Designing a nanobody against an Enterococcus pallens zinc ribbon protein

The target is a zinc ribbon domain-containing protein from Enterococcus pallens, possibly just one domain of it: MKMKQCIACGMPMERPEDHAQGDINKSYCLYCAAPDGRMQTYEEKRKDLIEFVIRTQGIDEGAAVGVVETMMKDLPAWREGATMTDLQHLPNVGKVLAEHLNAIGIKSYEDLINMGTESVFLKIRIQRDAGACLNMLYGIEGAIQGIPKKQLAAERKKQLVDFYQNLEH

The starting nanobody, numbered sequentially along its chain: QVQLVESGGGLVQAGGSLRLSCAASGSISSFFFIGWYRQAPGKQRELVAAILSSGGTNYADSVKGRFTISRDNAKNTVYLQMNSLKPGDTAVYYCNLNQFRGREADNYWGQGTQVTVSS

This is the structural model for those sequences.
């Protein structure tokens, strides 16, 4: 099984309990969740990682800041596209999907990852487009992961198919 | 357990080059941090160069443009190419591997390899 990595820190999430709130629909790990379950902000995670690096590596703060900022800029949660309000810069998100996302209150990448793939799709299907299909579900997941939907791992695709099929009842 | 073995150190004239190698006994593809530190006599150990789990690299300001870190996952080996060496680069160089353990880390250190740069 291909292991998901936390979008905010890169830690492998091997088991359901590694995900925030034990929710496999969250793309960030329990260590990157705030007490209320939302993903930490950039500044909250940056502070935590700097403290982690200083503690575990025994290096000065300046060096730790450099390491952390280098790591964070390349992670899906924090890279340049993640801070943009224009959702169409995300993979798989065209004009129609962006309009649906905005209509259900998703205005940023952070909003998207906090709600999670299955929940976003369900809201769109109920509130905007009762005909929303499996291809859109894949598109949303790819957008969160920062990859084209064709590159989704087979195991994740299977989970999404199971979710989709259960909605018909 | 991971064992790290450094090699490639030695004596070199200022302006010269050396390539350090760090061979790991296990996979290096799923670590938080892997990199090189150095320690000169009477000084604290300092981070020189690192490869992060994200794929990014980080360098100390004093070595930027002169040193390059790289890895070969098939050989479980990390390299430090050191060019335009200066007497101030004289130190024992250590390979370090930081592996995630939730909020903690397993840190592995090599025994170190001496680099001496003569003027």
């Amino acid at each position: 099984m291909k292991m998901k990595q936390c979008i905010a820190c890169g830690m492998p999430m091997e088991r359901p309990e590694d995900h925030a709130q034990g929710d496999i629909n969250k793309s960030y790990c329990l260590y990157c969740a705030a007490p209320d379950g939302r993903m930490q902000t950039y500044e909250e995670k940056r502070k935590d990682l700097i403290e982690f690096v200083i503690r575990t590596q025994g290096i000065d703060e300046g060096a730790a800041v450099g390491v952390v900022e280098t790591m964070m800029k390349d992670l899906p949660a924090w890279r340049e596209g993640a801070t943009m309000t224009d959702l169409q810069h995300l993979p798989n998100v065209g004009k129609v999907l962006a309009e649906h996302l905005n209509a259900i209150g998703i205005k940023s990448y952070e909003d998207l990852i906090n709600m999670g793939t299955e929940s976003v799709f369900l809201k769109i299907r109920i509130q905007r487009d009762a005909g929303a299909c499996l291809n859109m579900l894949y598109g949303i997941e790819g957008a969160i992961q920062g990859i084209p939907k064709k590159q989704l791992a087979a195991e994740r695709k299977k989970q999404l198919v199971d979710f989709y099929q259960n909605l018909e009842h | 357990q991971v064992q790290l073995v450094e090699s490639g150190g030695g004596l070199v004239q200022a302006g010269g080059s050396l390539r350090l190698s760090c061979a790991a006994s296990g996979s290096i593809s799923s670590f938080f941090f892997i990199g090189w530190y150095r320690q000169a006599p009477g000084k604290q150990r300092e981070l020189v160069a690192a490869i992060l789990s994200s794929g990014g690299t980080n360098y100390a300001d004093s070595v930027k443009g002169r040193f390059t870190i790289s890895r070969d996952n098939a050989k479980n080996t990390v390299y430090l190419q050191m060019n335009s060496l200066k007497p101030g680069d004289t130190a024992v160089y250590y390979c370090n591997l930081n592996q995630f353990r939730g909020r903690e880390a397993d840190n592995y250190w090599g025994q170190g390899t001496q680099v001496t740069v003569s003027s």

Every structure and outcome here comes from computer prediction, and none has been measured in an experiment.

1. What happens when the binder takes Ser54→Ile, Phe100→Trp and Glu104→Ile? Ser54 in CDR2 rests against the target's Met71 and Leu75, while in CDR3 Phe100 touches its Met11 and Glu104 forms a salt bridge with its Arg55. The design comes out behind the template (the best design so far) in the prediction. Ile54 meets the target's Asp74 and Leu75, Trp100 reaches Phe52, Val53 and Met71, and Ile104 finds no lasting partner. Trading a charge pair for an idle hydrophobic group may hurt, but no change is isolated.

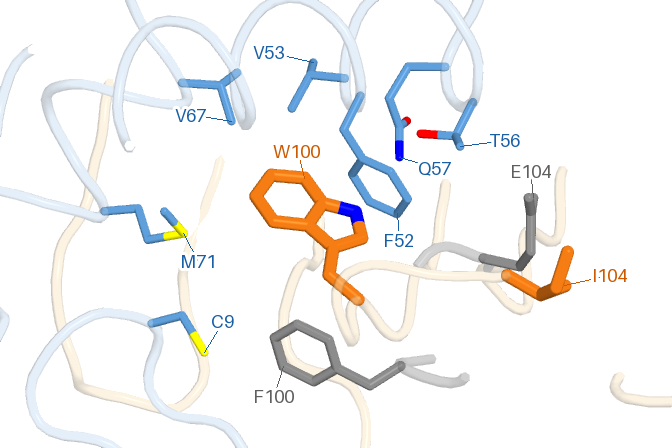
Phe100→Trp and Glu104→Ile near the target's Phe52, Val53 and Met71, with old side chains gray, new ones orange and target residues blue. In every panel, a dashed line is a polar contact in that particular model; the description keeps to bonds found in a majority of the models.

2. How do Leu52→Ile, Phe100→Leu and Ala105→Gly fare? The binder's Leu52, in CDR2, covers the target's Val67, Thr70 and Met71; Phe100 touches Met11, and Ala105 in CDR3 lies against Phe52 and Thr56. The prediction puts this design far behind, with no reliable placement on the target. Reshaping one hydrophobic side chain while shrinking two others probably removes too much packing.

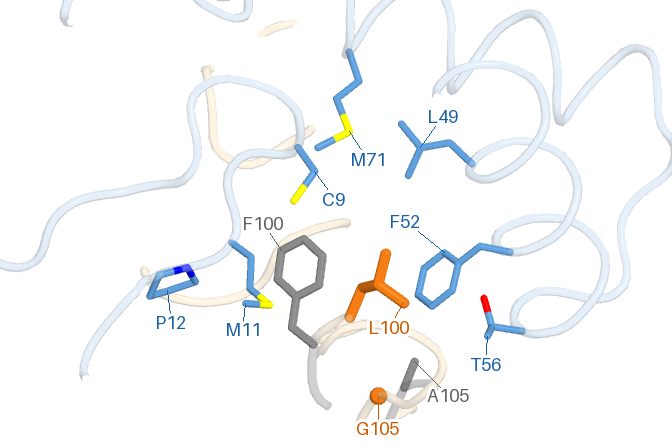
Phe100→Leu and Ala105→Gly, overlaid on the template's pose, near the target's Met11, Phe52 and Thr56.

3. What about Phe32→Tyr, Thr57→Gln and Asn107→His? Phe32 in CDR1 nestles among the target's Leu49, Phe52, Val53 and Met71, and Thr57 in CDR2 grazes Thr70. Asn107 in CDR3 hydrogen-bonds to the target's Gln57 and Thr56 backbone. This design comes out behind. Tyr32 gains a hydrogen bond to the target's Gln57 but leaves Leu49 and Val53, while His107 keeps the backbone bond and loses the other. A hydroxyl may suit that nonpolar patch poorly, though the histidine could equally be responsible.

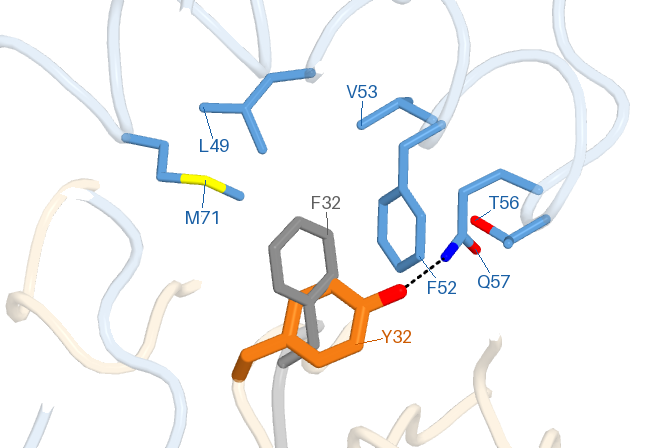
Phe32→Tyr among the target's Leu49, Phe52, Val53, Gln57 and Met71.

4. Where do Asn58→Met, Arg103→Val and Asn107→His lead? Asn58 in CDR2 touches the target's Val67 and hydrogen-bonds to Thr70. Arg103 in CDR3 leans on the target's Tyr31 and bonds through its backbone to Arg55, and Asn107 bonds to Thr56 and Gln57. The design falls far behind, and its position on the target is uncertain. Disturbing several hydrogen-bonding residues at once may be the cause, but there are no dependable contacts to check.

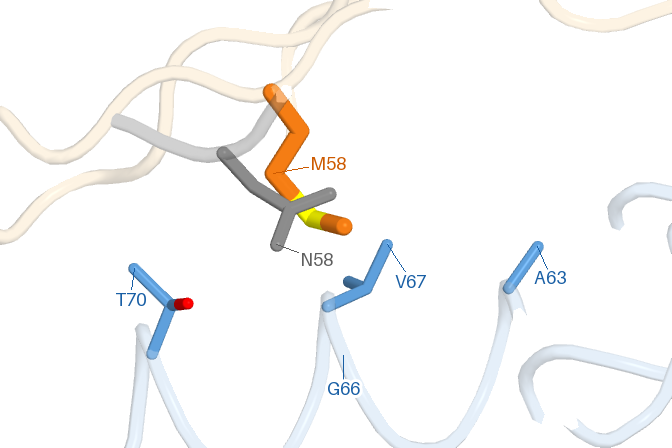
Asn58→Met beside the target's Ala63, Gly66, Val67 and Thr70.

5. What comes of Phe32→Tyr, Leu52→Glu and Gly56→Ala? The binder's Phe32 and Leu52 both press on the hydrophobic surface around the target's Met71, while Gly56 in CDR2 only brushes Thr70 and Asp74. The prediction leaves this design far behind, without a trustworthy binding mode. Burying a glutamate against the target's Val67 and Met71 is a plausible cause, since the charge would lose its water without gaining a partner, but the other changes may contribute.

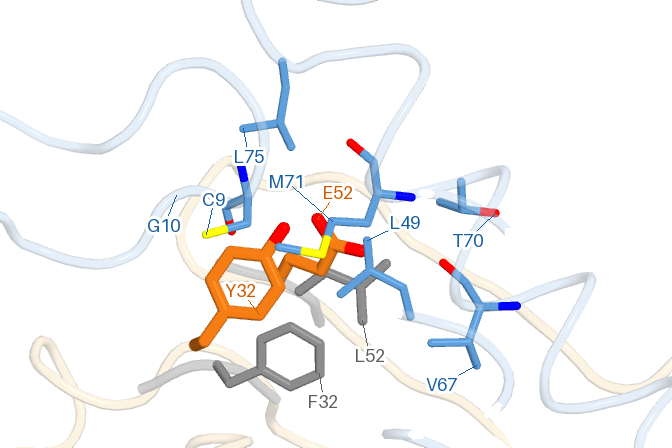
Phe32→Tyr and Leu52→Glu, overlaid on the template's pose, near the target's Leu49, Val67, Thr70 and Met71.

6. What does Phe100→Trp do alone? The old ring touches the target's Met11. The design comes out level, so the template stays. Trp100 lies against the target's Phe52, Val53 and Met71, and the binder's Glu104 loses its salt bridge to Arg55. New packing may offset the lost charge pair, or neither may matter much.

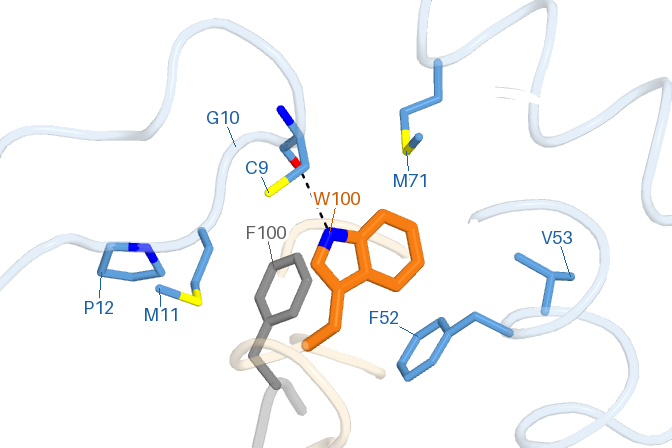
Phe100→Trp near the target's Met11, Phe52, Val53 and Met71.

7. And Asn58→Tyr alone? The asparagine touches the target's Val67 and hydrogen-bonds to Thr70. The prediction again shows a tie. Tyr58 gives up the bond and lies along the target's helix at Ala63, Gly66 and Val67. Small helix residues leave room for a flat ring, which seems a fair exchange for the polar contact.

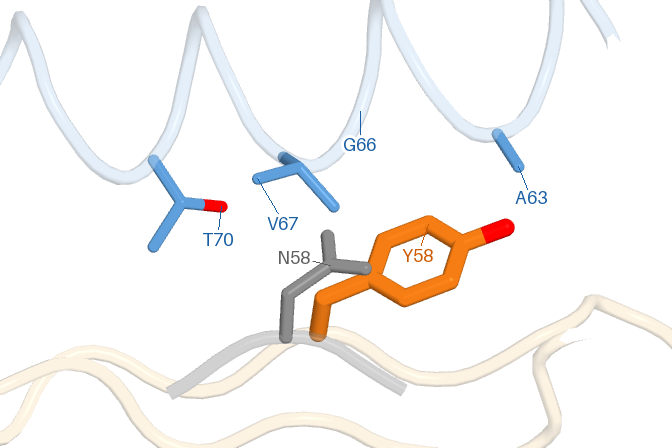
Asn58→Tyr beside the target's Ala63, Gly66, Val67 and Thr70.

8. How does Ser54→Asp fare? The binder's serine sits against the target's Met71 and Leu75. This single change puts the design far behind, with no convincing docked arrangement. The likely reason is that a carboxylate here faces nonpolar side chains and is also repelled by the target's nearby Asp74.

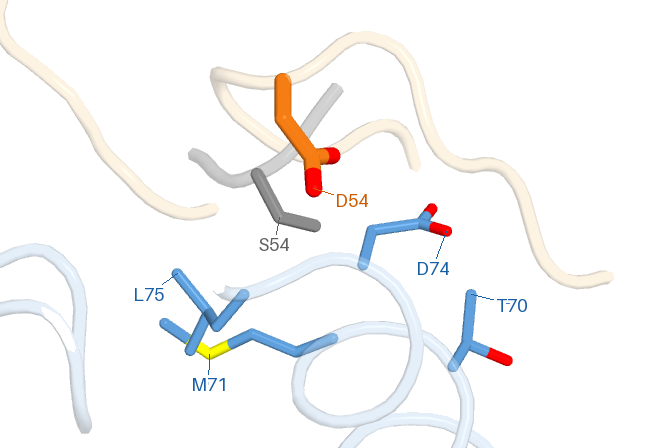
Ser54→Asp, overlaid on the template's pose, near the target's Met71, Asp74 and Leu75.

9. What if Ser54→Thr, Asn58→Tyr and Phe100→Trp come together? The old residues touch, respectively, the target's Met71 and Leu75, its Val67 and Thr70, and its Met11. The design comes out ahead and becomes the template, carrying all three changes forward. Thr54 rests on the target's Asp74 and Leu75, Tyr58 and Trp100 sit as they did singly, and the Glu104 salt bridge disappears. Threonine adds a methyl group without charge, which may suit Leu75. Neither aromatic change helps alone, so the gain could come from threonine or from the combination.

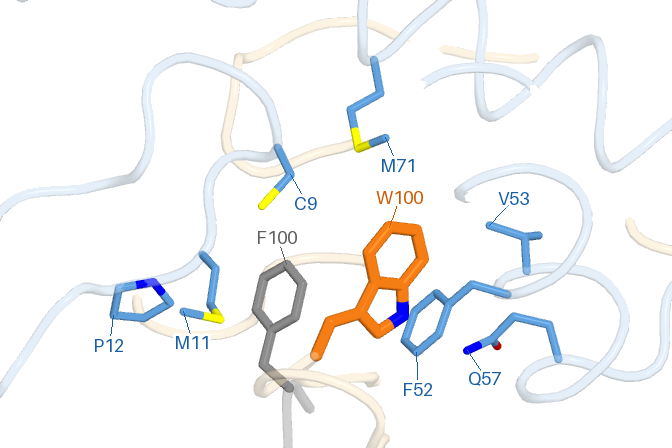
Phe100→Trp near the target's Met11, Phe52, Val53 and Met71.

10. What follows from Thr54→Ile, Arg101→Glu and Gly102→Leu? Thr54 touches the target's Asp74 and Leu75. In CDR3, Arg101 grazes the target's Met11, and Gly102 skims Met11, Tyr31 and Phe52. The design draws level and is not kept. Ile54 meets the target's Met71 and Leu75, Glu101 stays peripheral, and Leu102 settles against Met11, Asp18, Cys29 and Tyr31. The binder's Phe33 leaves the target's Val67, so gains and losses may cancel.

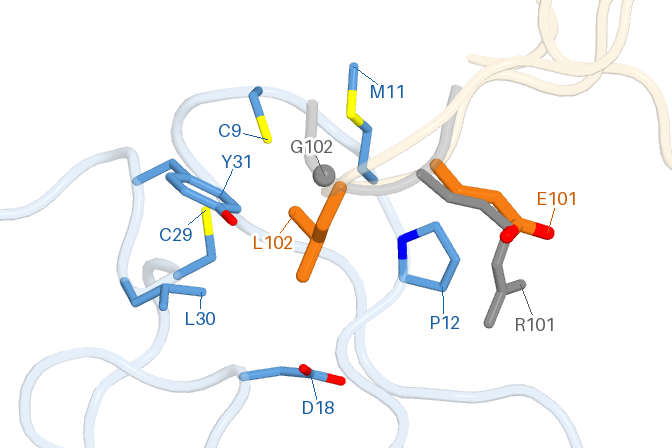
Gly102→Leu and Arg101→Glu near the target's Met11, Asp18, Cys29 and Tyr31.

11. Does Glu104→Asp make a difference? In this template the glutamate merely brushes the target's Phe52. The prediction barely moves. Asp104 makes only glancing contact with the target's Phe52, Arg55 and Thr56, so shortening such a loosely engaged side chain probably matters little.

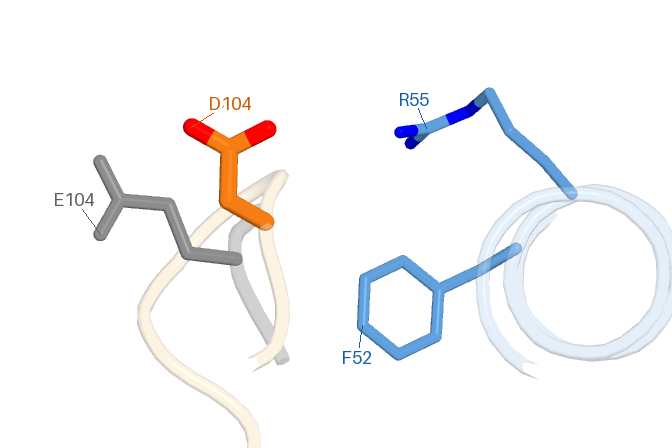
Glu104→Asp beside the target's Phe52 and Arg55.

12. What does Ala105→Val do? The alanine now touches only the target's Thr56. Valine comes out ahead and joins the template. It reaches the target's Phe52 as well as Thr56, and its extra methyl groups probably fill spare room against that helix. Its neighbors adjust too: the binder's Phe32 gains the target's Phe52 and Val53, Trp100 shifts toward Met11, and framework Tyr37 loses a hydrogen bond to Gln57.

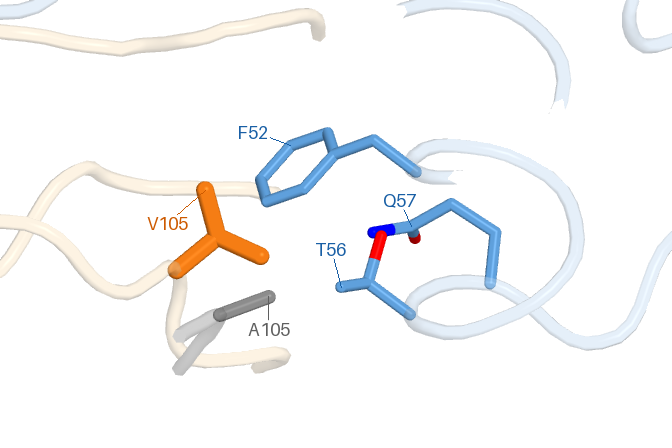
Ala105→Val beside the target's Phe52, Thr56 and Gln57.

13. How about Asn98→Ala? This CDR3 asparagine lies against the target's Gln57 and hydrogen-bonds to it. The prediction places the design ahead, and the alanine is carried forward. Ala98 hardly reaches the target's Gln57, but the binder's Asn107 now bonds to that residue, and Tyr37 to its backbone. The smaller side chain may relieve crowding and let other partners take over.

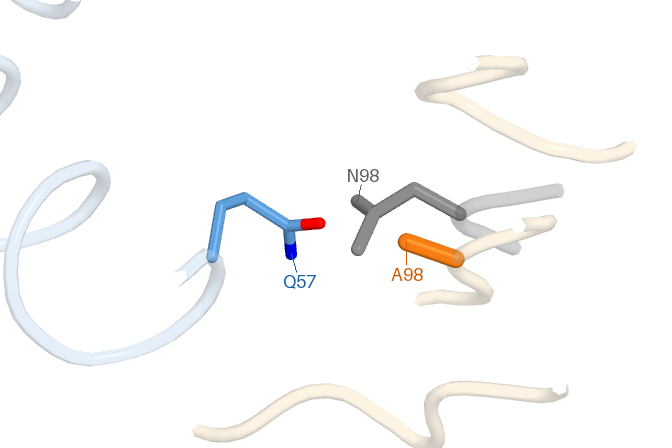
Asn98→Ala beside the target's Gln57.

14. What happens with Phe33→Met? Phe33 in CDR1 lies against the target's Gln57 and Val67. The design finishes even with the template, which stays. Met33 touches the same residues, although the binder's Tyr37 loses its bond to the Gln57 backbone. This position appears to be served by hydrophobic bulk with or without a ring.

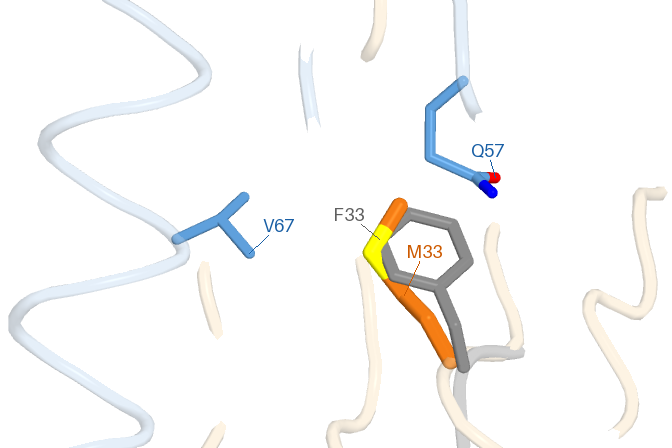
Phe33→Met beside the target's Gln57 and Val67.

15. What if Ser30→Asn, Phe33→Met and Glu104→Asp are combined? Ser30 in CDR1 has no lasting target contact, Phe33 touches the target's Gln57 and Val67, and Glu104 once again pairs with Arg55. The result is another tie, and none is kept. Asn30 just grazes the target's Pro12, Met33 keeps the same partners and Asp104 preserves the salt bridge, so the interface chemistry seems little altered.

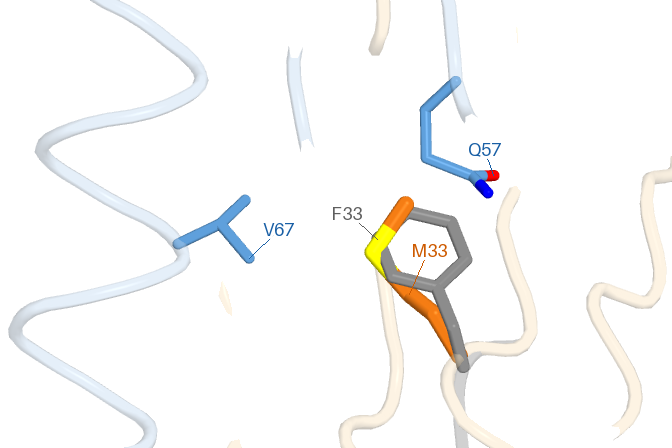
Phe33→Met beside the target's Gln57 and Val67.

16. How do Phe32→Trp, Thr54→Asn and Trp100→Tyr play out? Phe32 touches the target's Phe52 and Met71, Thr54 its Asp74 and Leu75, and Trp100 its Gly10, Met11, Pro12 and Phe52. The design comes out behind. Trp32 extends to the target's Val53 and Gln57, Asn54 trades its packing for a bond to the Met71 backbone, and Tyr100 retains only Met11 and Phe52. Lost packing may outweigh the gains, or the larger ring at 32 may crowd its site.

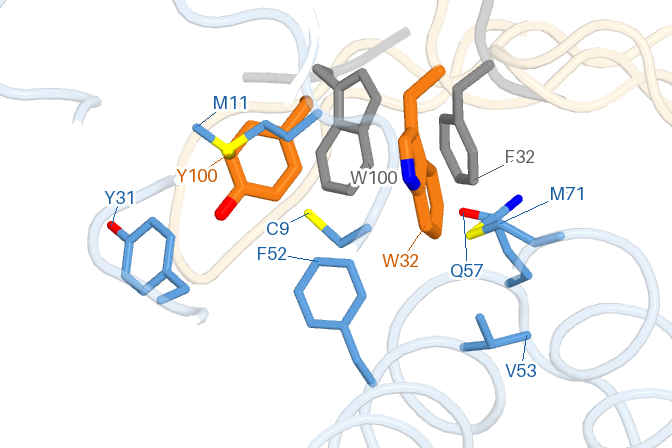
Trp100→Tyr and Phe32→Trp near the target's Met11, Phe52, Val53, Gln57 and Met71.

17. What does Val105→Ile bring? The valine rests on the target's Phe52 and Thr56. Isoleucine lands behind in the prediction. It touches the same residues, but the binder's Phe33 and Tyr37 lose contacts with the target's Gln57, and Trp100 moves from Met11 toward Met71. The space seems to fit valine, with anything larger displacing its neighbors.

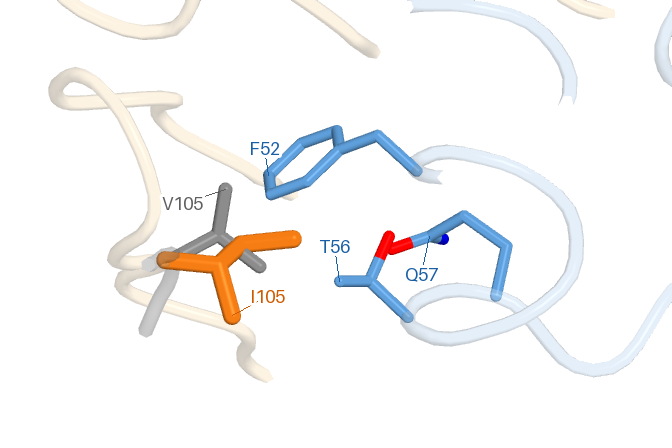
Val105→Ile beside the target's Phe52, Thr56 and Gln57.

18. Does Arg103→Tyr change anything? The arginine leans on the target's Tyr31. The design comes out level, leaving the template in place. Tyr103 leans on the same ring, which suggests that a broad side chain matters more here than a positive charge.

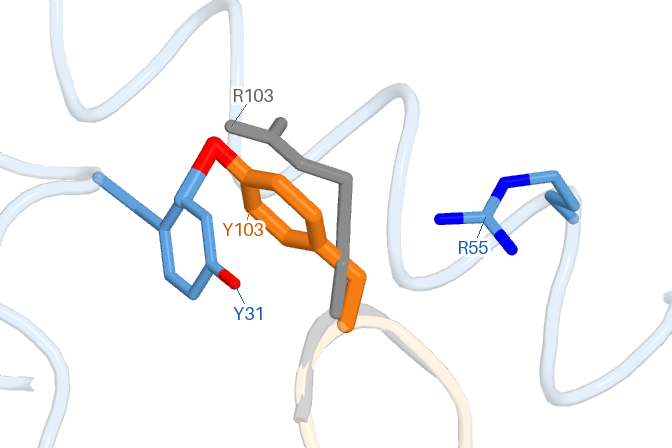
Arg103→Tyr near the target's Tyr31 and Arg55.

The best overall is design 13, which carries Ser54→Thr, Asn58→Tyr, Asn98→Ala, Phe100→Trp and Ala105→Val. It comes out far ahead of the starting nanobody in the prediction, with a confidently modelled interface: QVQLVESGGGLVQAGGSLRLSCAASGSISSFFFIGWYRQAPGKQRELVAAILSTGGTYYADSVKGRFTISRDNAKNTVYLQMNSLKPGDTAVYYCNLAQWRGREVDNYWGQGTQVTVSS

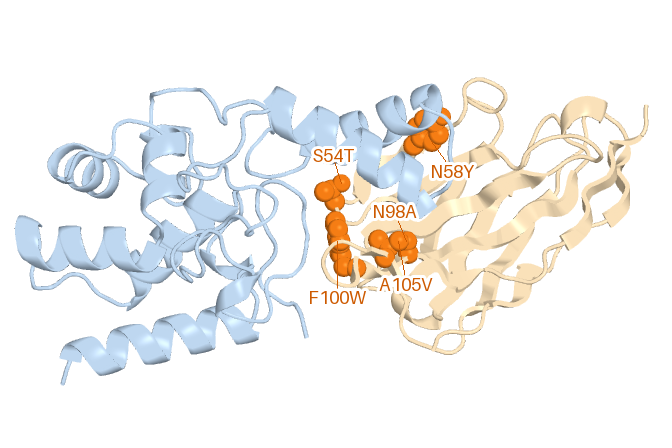
The final complex, with the target pale blue, the binder pale orange and side chains that differ from the start as orange spheres.

The predictions favor a binder that covers the target's helical surface with well-fitted hydrophobic side chains. The binder's Phe32 sits on the target's Phe52 and Met71, and Leu52 on Val67, Thr70 and Met71. Every design replacing either falls behind, though always with other changes present. Around them, the favored design has phenylalanine at 33 (methionine does as well), a small uncharged threonine at 54, tyrosine at 58 along the helix, and tryptophan at 100 against the target's Gly10 to Pro12 loop. Position 105 prefers valine to both alanine and isoleucine.

The main polar anchor is the target's Gln57, bonded by the binder's Asn107 and, through its backbone, by Tyr37; Asn107 also holds the Thr56 backbone. Beside them, position 98 does better as alanine than as asparagine. The edge is more forgiving, accepting arginine or tyrosine at 103 and either acid at 104.

The predictions argue most clearly against aspartate at 54 and excess bulk at 105. With less certainty, they also discourage a charge at 52, a larger or more polar ring at 32, and histidine at 107.